# Side-chain replacements in a minibinder against a DUF2452 protein

An arginine on a loop of the target, a DUF2452 domain-containing protein from Pseudomonadota, met the starting minibinder through charge, packing and backbone hydrogen bonding. The rest of the site mixed greasy, aromatic and charged residues, facing the two helices of the 64-residue binder.

Target sequence: MTTPTIKPANPQGKGCVAVLDSLQQVKTQLQAPAKNIRQISGELFTSLFILSSQIRFKPTRGQTYWLYFKDKRYRLSLIAPEQWLPAQYGRYIGACELQTDLTWTLALSGDCSTDHALMLEIARQRLELEEKMQQAEKIDDVLPVYVATLPFYSRVLAAALADSLKQSMQKSGISGLSFQQANKLLTNDNKE

Starting binder sequence: GNDGLKVTITVKDGKIYIEAEASSEDMKFNIMEVVEMFQGEPATKETLNQLNQSVQKVRDHFAQ

Here is the predicted structure of the unmutated complex.
């Protein structure tokens, strides 16, 4: 039996072991719903966008966290914008929630949704992901099963995300398909 | 006991001054977000309440 790439516990890292144990328990109970290719693409992008931010705490399912942009970096915070003095957090991007199926949601703030430069940058990043999906032999290949450049919490959460989306694709019958094949199922059967 | 987070809040000349000690780098990062928000800001009932709520939010999260 091959052990996952979980680092051994150390005395000062008790919280990290608990995070891994808790996520492993959730993964064995995971009930991800069936999802079409548009849902997979959108949720993958949104989740990776949040997980690419600086996360210096262990997120919990069902809790809301707040995404800020300051000094050219995104960070996830425990502190809501109304708990800050407004000028101090940089720019409030939106509220994030880790869902029961281990995907993330992001509710953009009103000010960010009308910021043309920000929305163009987000759109560019979304297009980059879609191009990777289109170039991949199978959509499964773009799932973040291992992302060495992410810090520990984000890496564990990205792996959990990958497992969740894989289960969703299996339930919808698109696991193992190319992006074009999965997309044809949408356009041939009905409009969005 | 000691939960590894110690925050001292002082008010001088109507302004907030904060010192924080944290036992881990992640806890320090999160408490310093709060410190940077409020350091040198006017001490009012509302700002002190917001400060205390934010400190407590960090303390509660890392006490889990």
């Amino acid at each position: 039996m091959t052990t996952p790439t979980i680092k051994p516990a150390n005395p000062q890292g008790k919280g990290c072991v608990a995070v891994l144990d808790s996520l492993q328990q959730v993964k064995t109970q995971l009930q991800a719903p069936a999802k079409n290719i548009r849902q997979i693409s959108g949720e993958l992008f949104t989740s990776l966008f949040i997980l690419s931010s600086q996360i210096r705490f262990k997120p919990t399912r069902g809790q809301t966290y707040w995404l800020y942009f300051k000094d050219k970096r995104y960070r996830l915070s425990l502190i809501a914008p109304e708990q800050w003095l407004p000028a101090q957090y940089g720019r409030y991007i939106g509220a994030c929630e880790l869902q029961t199926d281990l995907t993330w949601t992001l509710a953009l703030s009103g000010d960010c949704s009308t910021d043309h430069a920000l929305m163009l940058e987000i759109a560019r990043q979304r297009l980059e992901l879609e191009e990777k999906m289109q170039q991949a032999e199978k959509i499964d290949d773009v799932l973040p099963v291992y992302v060495a450049t992410l810090p520990f919490y984000s890496r564990v959460l990205a792996a959990a995300l990958a497992d969740s989306l894989k289960q969703s694709m299996q339930k919808s019958g698109i696991s193992g398909l190319s992006f074009q094949q999965a997309n044809k199922l949408l356009t041939n059967d009905n409009k969005e | 006991g000691n939960d590894g987070l110690k925050v001292t809040i002082t008010v001088k000349d109507g302004k907030i001054y904060i010192e924080a000690e944290a036992s881990s780098e992640d806890m320090k990062f999160n408490i310093m977000e709060v410190v940077e928000m409020f350091q040198g800001e006017p001490a009012t009932k509302e700002t002190l309440n917001q400060l205390n709520q934010s400190v407590q939010k960090v303390r509660d999260h890392f006490a889990q």

All structures and outcomes here were computed, and none was checked by experiment. Each variant was made from, and compared with, the best design up to that point, called the template.

## 1. Asp26→Ala, Val58→Leu, Phe62→Leu

The variant combining Asp26→Ala, Val58→Leu and Phe62→Leu ranked far worse than the starting design and could not be placed reliably on the target. Binder Asp26, in helix 1, had formed a salt bridge with the target's loop arginine, Arg56, while the other two positions only grazed the site. Losing that charge pair was a plausible cause, though not an isolated one.

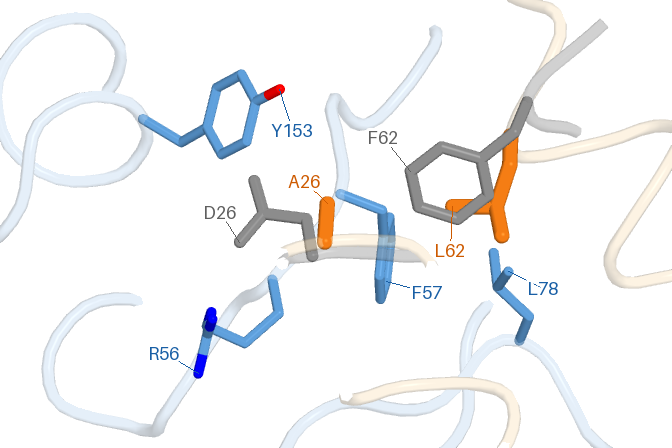
Asp26→Ala and Phe62→Leu are overlaid on the template's pose near target Arg56, Phe57 and Leu78, with old side chains gray, new ones orange and target residues blue. Throughout, dashed lines are the polar contacts of just the one model drawn; the text counts only contacts that most of the models share.

## 2. Asp26→Asn, Glu33→Lys, Gln53→Phe

Computed binding went down sharply with Asp26→Asn, Glu33→Lys and Gln53→Phe, and no dependable complex emerged. In helix 1, binder Glu33 had paired with target Arg75 and hydrogen-bonded to target Ser77; binder Gln53 was peripheral. Neutralizing one acid and reversing the other probably left the helix poorly matched to the target's arginines.

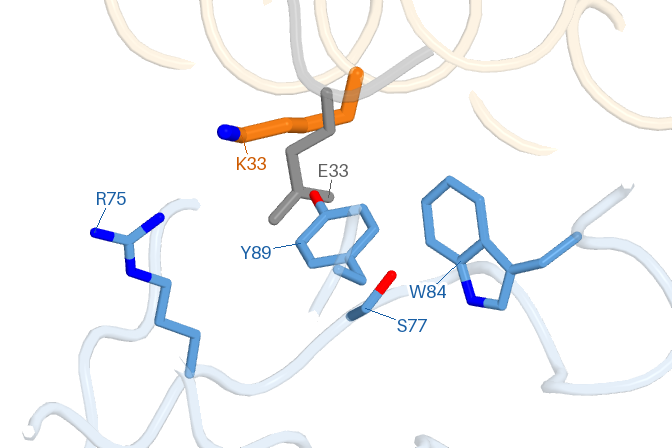
Glu33→Lys is shown with target Arg75, Ser77, Trp84 and Tyr89.

## 3. Asp26→Ser, Phe29→Lys, Phe62→Ile

Together, Asp26→Ser, Phe29→Lys and Phe62→Ile were predicted to be severely damaging, leaving the binding mode uncertain. The ring of binder Phe29 had rested against target Gln54 and Arg56. Putting a positive charge there while removing the neighboring acid may have repelled the arginine.

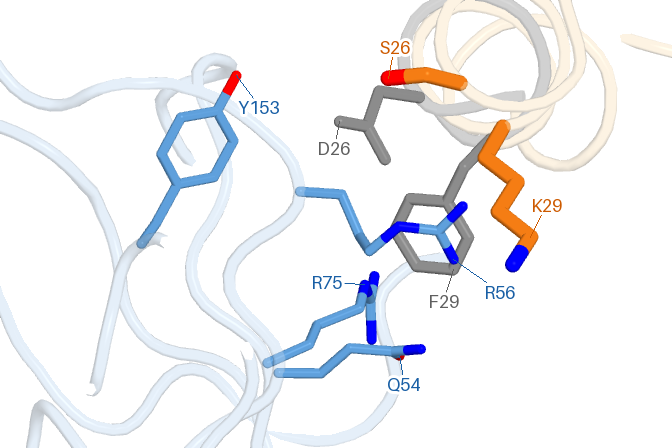
Phe29→Lys and Asp26→Ser are overlaid on the template's pose beside target Gln54, Arg56 and Arg75.

## 4. Lys57→Arg

Lys57→Arg ranked better and was carried forward. In helix 2, the lysine had lain against target Leu78 and Ile79, hydrogen-bonding to the leucine's backbone. Arginine instead packed against target Trp66. Its flat guanidinium group suits aromatic rings, which could explain a gain without any change in charge.

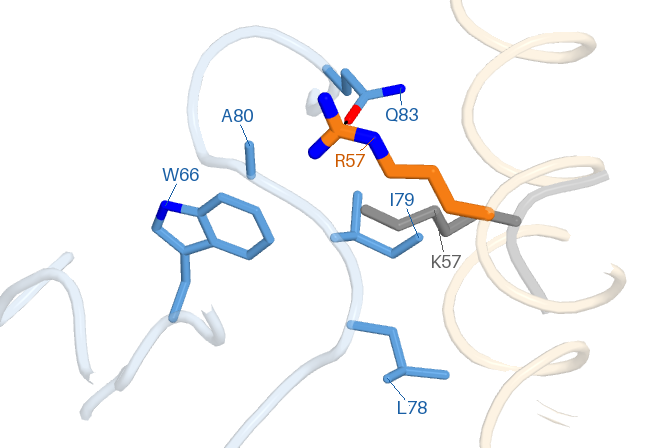
Lys57→Arg appears with target Trp66, Leu78 and Ile79.

## 5. Phe62→Tyr

Phe62→Tyr was expected to reduce affinity. Either ring, in the binder's terminal loop, only brushed target Arg56, Phe57 and Leu78. Elsewhere, binder Phe29 lost contact with target Gln54, and the backbone of binder Gln53 gained a hydrogen bond to target Gln83. These changes offered no clear explanation.

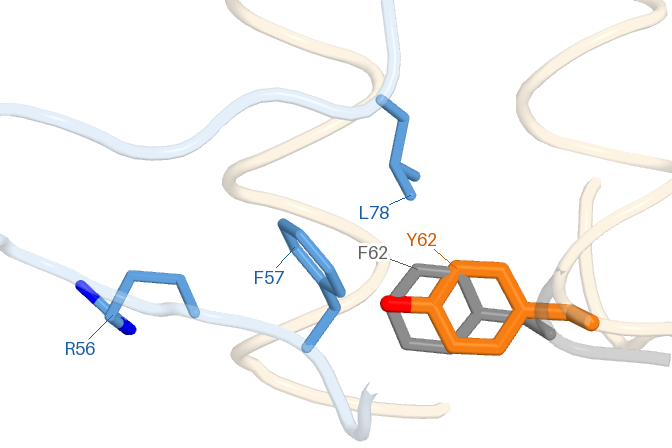
Phe62→Tyr is shown near target Arg56, Phe57 and Leu78.

## 6. His61→Trp

His61→Trp was predicted to be strongly deleterious. The histidine, in helix 2, had nestled against target Phe57, Tyr65 and Leu78 while hydrogen-bonding to the backbone of target Lys58. Tryptophan kept the packing and reached target Gln63, but lost the hydrogen bond. This suggested that a compact polar ring mattered more here than extra surface.

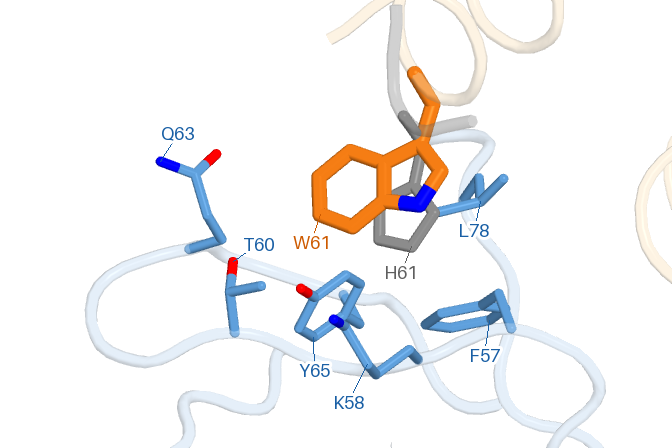
His61→Trp is drawn among target Phe57, Lys58, Gln63, Tyr65 and Leu78.

## 7. Asp26→Glu, Glu33→Arg, Ser54→Val

With Asp26→Glu, Glu33→Arg and Ser54→Val, the variant ranked far worse and had no trustworthy placement. A positive charge facing target Arg75 was again a likely problem. However, lengthening the acid beside target Arg56, or replacing the serine that touched target Ile79, could also have contributed.

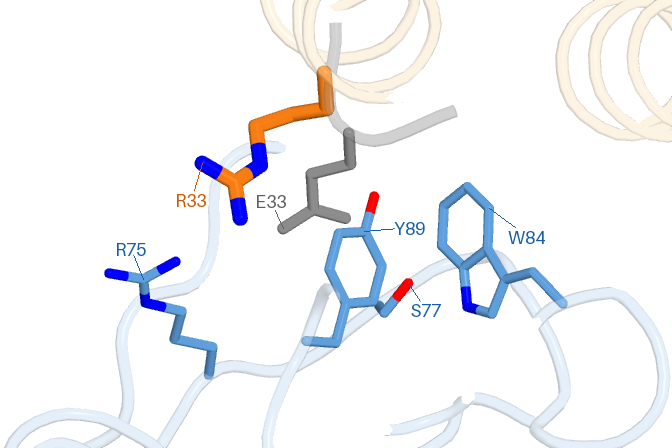
Glu33→Arg appears with target Arg75, Ser77, Trp84 and Tyr89.

## 8. Phe62→Val, Gln64→Asn

Computed binding went up with Phe62→Val and Gln64→Asn, and both entered the template. Valine stayed as marginal as phenylalanine, while the shorter asparagine gave up a hydrogen bond to target Thr60. Binder His61 also lost its bond to target Lys58.

Farther away, binder Met37 gained packing against target Glu82 and Pro86, and its backbone hydrogen-bonded to target Trp84. The benefit may therefore have been indirect, and neither replacement could be credited alone.

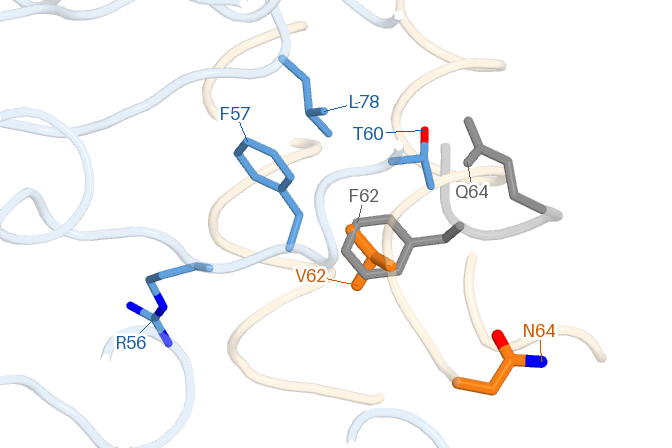
Phe62→Val and Gln64→Asn are shown with target Arg56, Phe57, Thr60 and Leu78.

## 9. Phe29→His, Asn30→Glu

The pair Phe29→His and Asn30→Glu was expected to reduce affinity greatly, and the complex could not be modelled with confidence. Binder Asn30 had hydrogen-bonded to the backbone of target Arg56 and touched target Leu78. Glutamate lacks the amide's hydrogen-bond donor, and histidine offers less greasy surface than phenylalanine, so either might have been responsible.

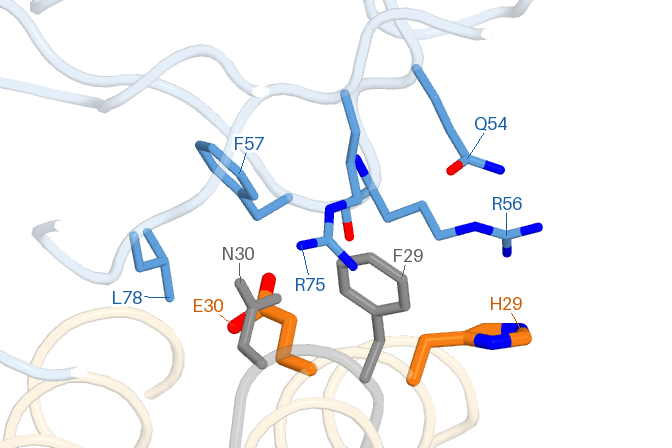
Asn30→Glu and Phe29→His are drawn near target Gln54, Arg56 and Leu78.

## 10. Glu36→Arg, Glu41→Lys, Gln50→Lys

Glu36→Arg, Glu41→Lys and Gln50→Lys were jointly predicted to be beneficial, and this variant became the template. In helix 2, binder Lys50 turned a hydrogen bond with target Glu82 into a salt bridge. Like the glutamates before them, binder Arg36 in helix 1 touched target Gln88 and Tyr89, and binder Lys41 in a loop touched target Trp84. Binder Thr47 lost contact with that tryptophan. A more positive surface plausibly suited the region around target Glu82.

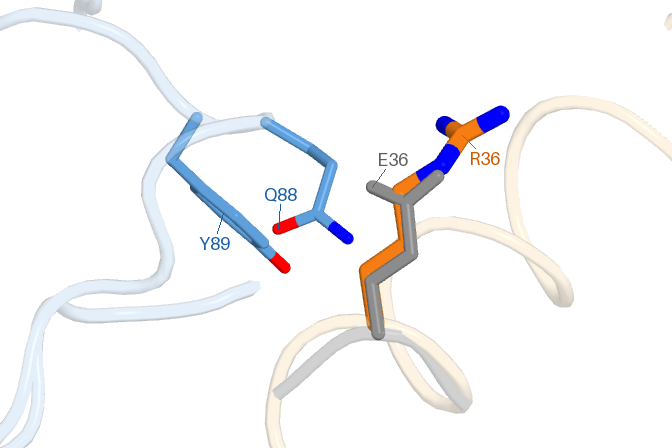
Glu36→Arg is shown beside target Gln88 and Tyr89.

## 11. Arg36→Leu, Lys41→Asp

Arg36→Leu with Lys41→Asp ranked far worse. The binder shifted: leucine kept contact with target Gln88 but not Tyr89, and aspartate let go of target Trp84. Binder Glu33 also parted from target Tyr89. Both new side chains were shorter and neither was positive, so reach, charge or both may have mattered.

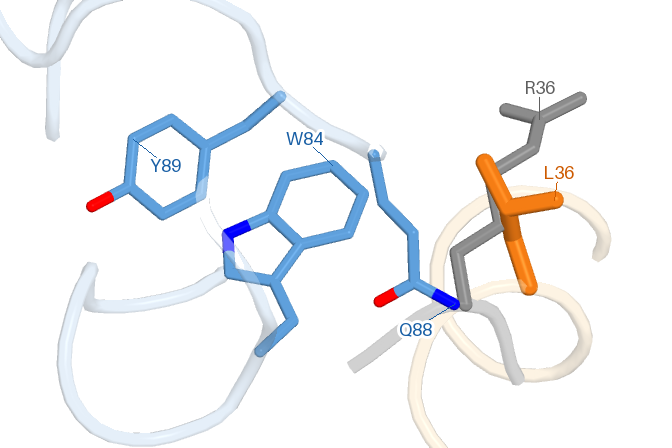
Arg36→Leu appears with target Trp84, Gln88 and Tyr89.

## 12. Glu25→Val, Phe29→Ser

Glu25→Val and Phe29→Ser sent computed binding steeply down. Binder position 25 hardly reached target Arg56 in either form, but serine surrendered the ring's packing against target Gln54 and Arg56. Binder Arg36 and Met37 lost contacts too. The missing ring seemed the likelier cause, although an acid near the arginine had also gone.

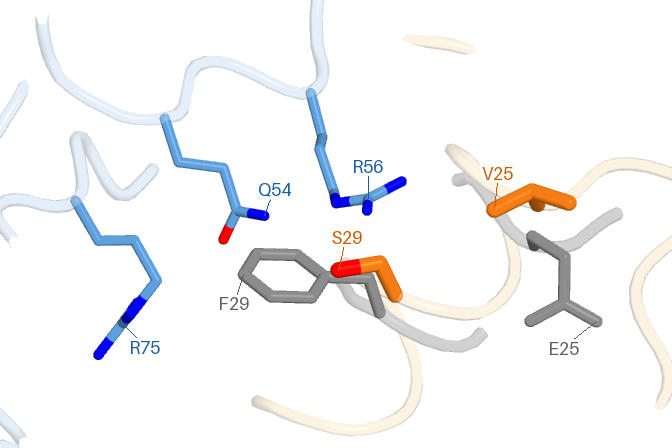
Phe29→Ser and Glu25→Val are shown near target Gln54, Arg56 and Arg75.

## 13. Glu25→Asp, Phe38→Arg, Lys41→Glu

The combination of Glu25→Asp, Phe38→Arg and Lys41→Glu was predicted to be highly damaging. Binder Phe38, in helix 1, had packed against target Glu82 and Trp84, with binder Lys41 also against the tryptophan. The new residues kept none of this and the binder moved, while its position 25 stayed peripheral. Uncovering the tryptophan's nonpolar surface was probably costly.

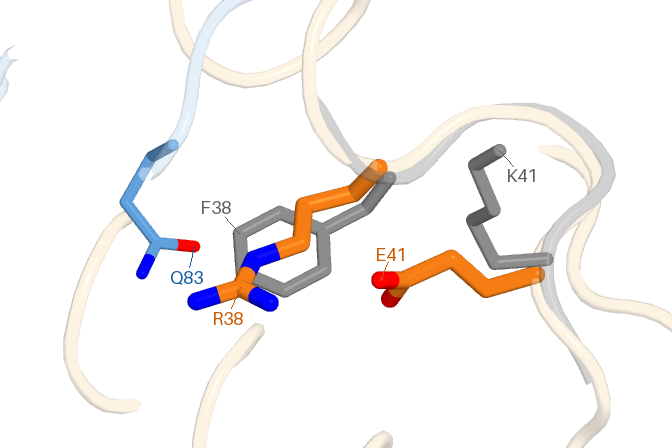
Phe38→Arg and Lys41→Glu are drawn near target Gln83, with the template overlaid on the variant's pose.

## 14. Phe38→Tyr

Phe38→Tyr ranked worse. Tyrosine preserved the packing against target Glu82 and Trp84 and added a hydrogen bond to the glutamate. However, binder Lys50 lost its packing on that glutamate, and binder Met37 traded target Pro86 for Leu85. The new bond may not have repaid the cost of taking a hydroxyl out of water and disturbing its neighbors.

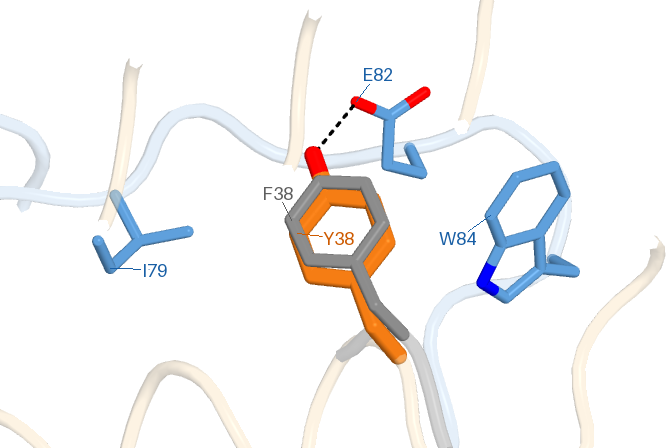
Phe38→Tyr is shown with target Ile79, Glu82 and Trp84.

## 15. Arg36→Met

On its own, Arg36→Met was predicted to be deleterious. Methionine still lay against target Gln88 and Tyr89, and binder Phe29 gained contact with target Arg75, so lost packing did not account for the result. The arginine's charge or flat head group may have supplied something that length alone could not.

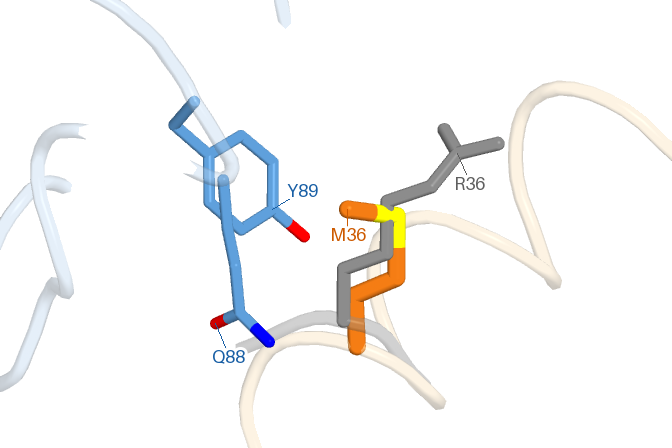
Arg36→Met appears beside target Gln88 and Tyr89.

## 16. Lys41→Val, Arg57→Lys, His61→Tyr

Computed binding went far down with Lys41→Val, Arg57→Lys and His61→Tyr. In this template, binder Arg57 had hydrogen-bonded to target Gln63 and the backbones of Thr64 and Leu78, while binder His61 had bonded to target Tyr65 and, backbone to backbone, Lys58. Their replacements offered only packing. Binder Val41 touched target Leu85 instead of Trp84, and the binder shifted. Losing the polar network was a likely cause, consistent with variants 4 and 6.

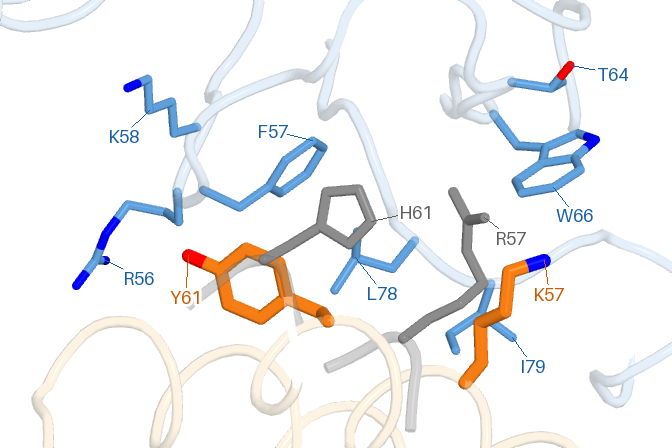
His61→Tyr and Arg57→Lys are drawn with target Phe57, Lys58, Thr64, Leu78 and Ile79.

## What the predictions favored

Variant 10 was the best overall and ranked far better than the start, with a confidently predicted interface. It carried Glu36→Arg, Glu41→Lys, Gln50→Lys, Lys57→Arg, Phe62→Val and Gln64→Asn.

Final binder sequence: GNDGLKVTITVKDGKIYIEAEASSEDMKFNIMEVVRMFQGKPATKETLNKLNQSVQRVRDHVAN

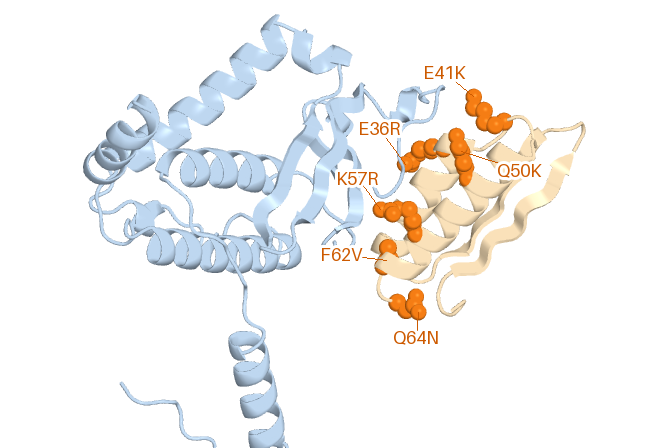
The whole final complex shows the target in pale blue and the binder in pale orange, with side chains that differ from the start as orange spheres.

Along helix 1, the predictions favored acids at binder positions 26 and 33, facing target Arg56 and Arg75, with a phenyl ring at 29 and an amide at 30. Around target Trp84, they favored the binder's nonpolar Met37 and Phe38 and long Lys41, flanked by positive side chains at 36, against target Tyr89, and 50, against target Glu82. Many of these preferences rested on combined replacements, and that for Met37 on contacts alone. In helix 2, single replacements supported arginine at 57 and histidine at 61, both able to combine packing with hydrogen bonding.

The predictions disfavored variants that put positive charge opposite the target's arginines, acids at binder position 41, larger rings at 61 or tyrosine at 38 or 62.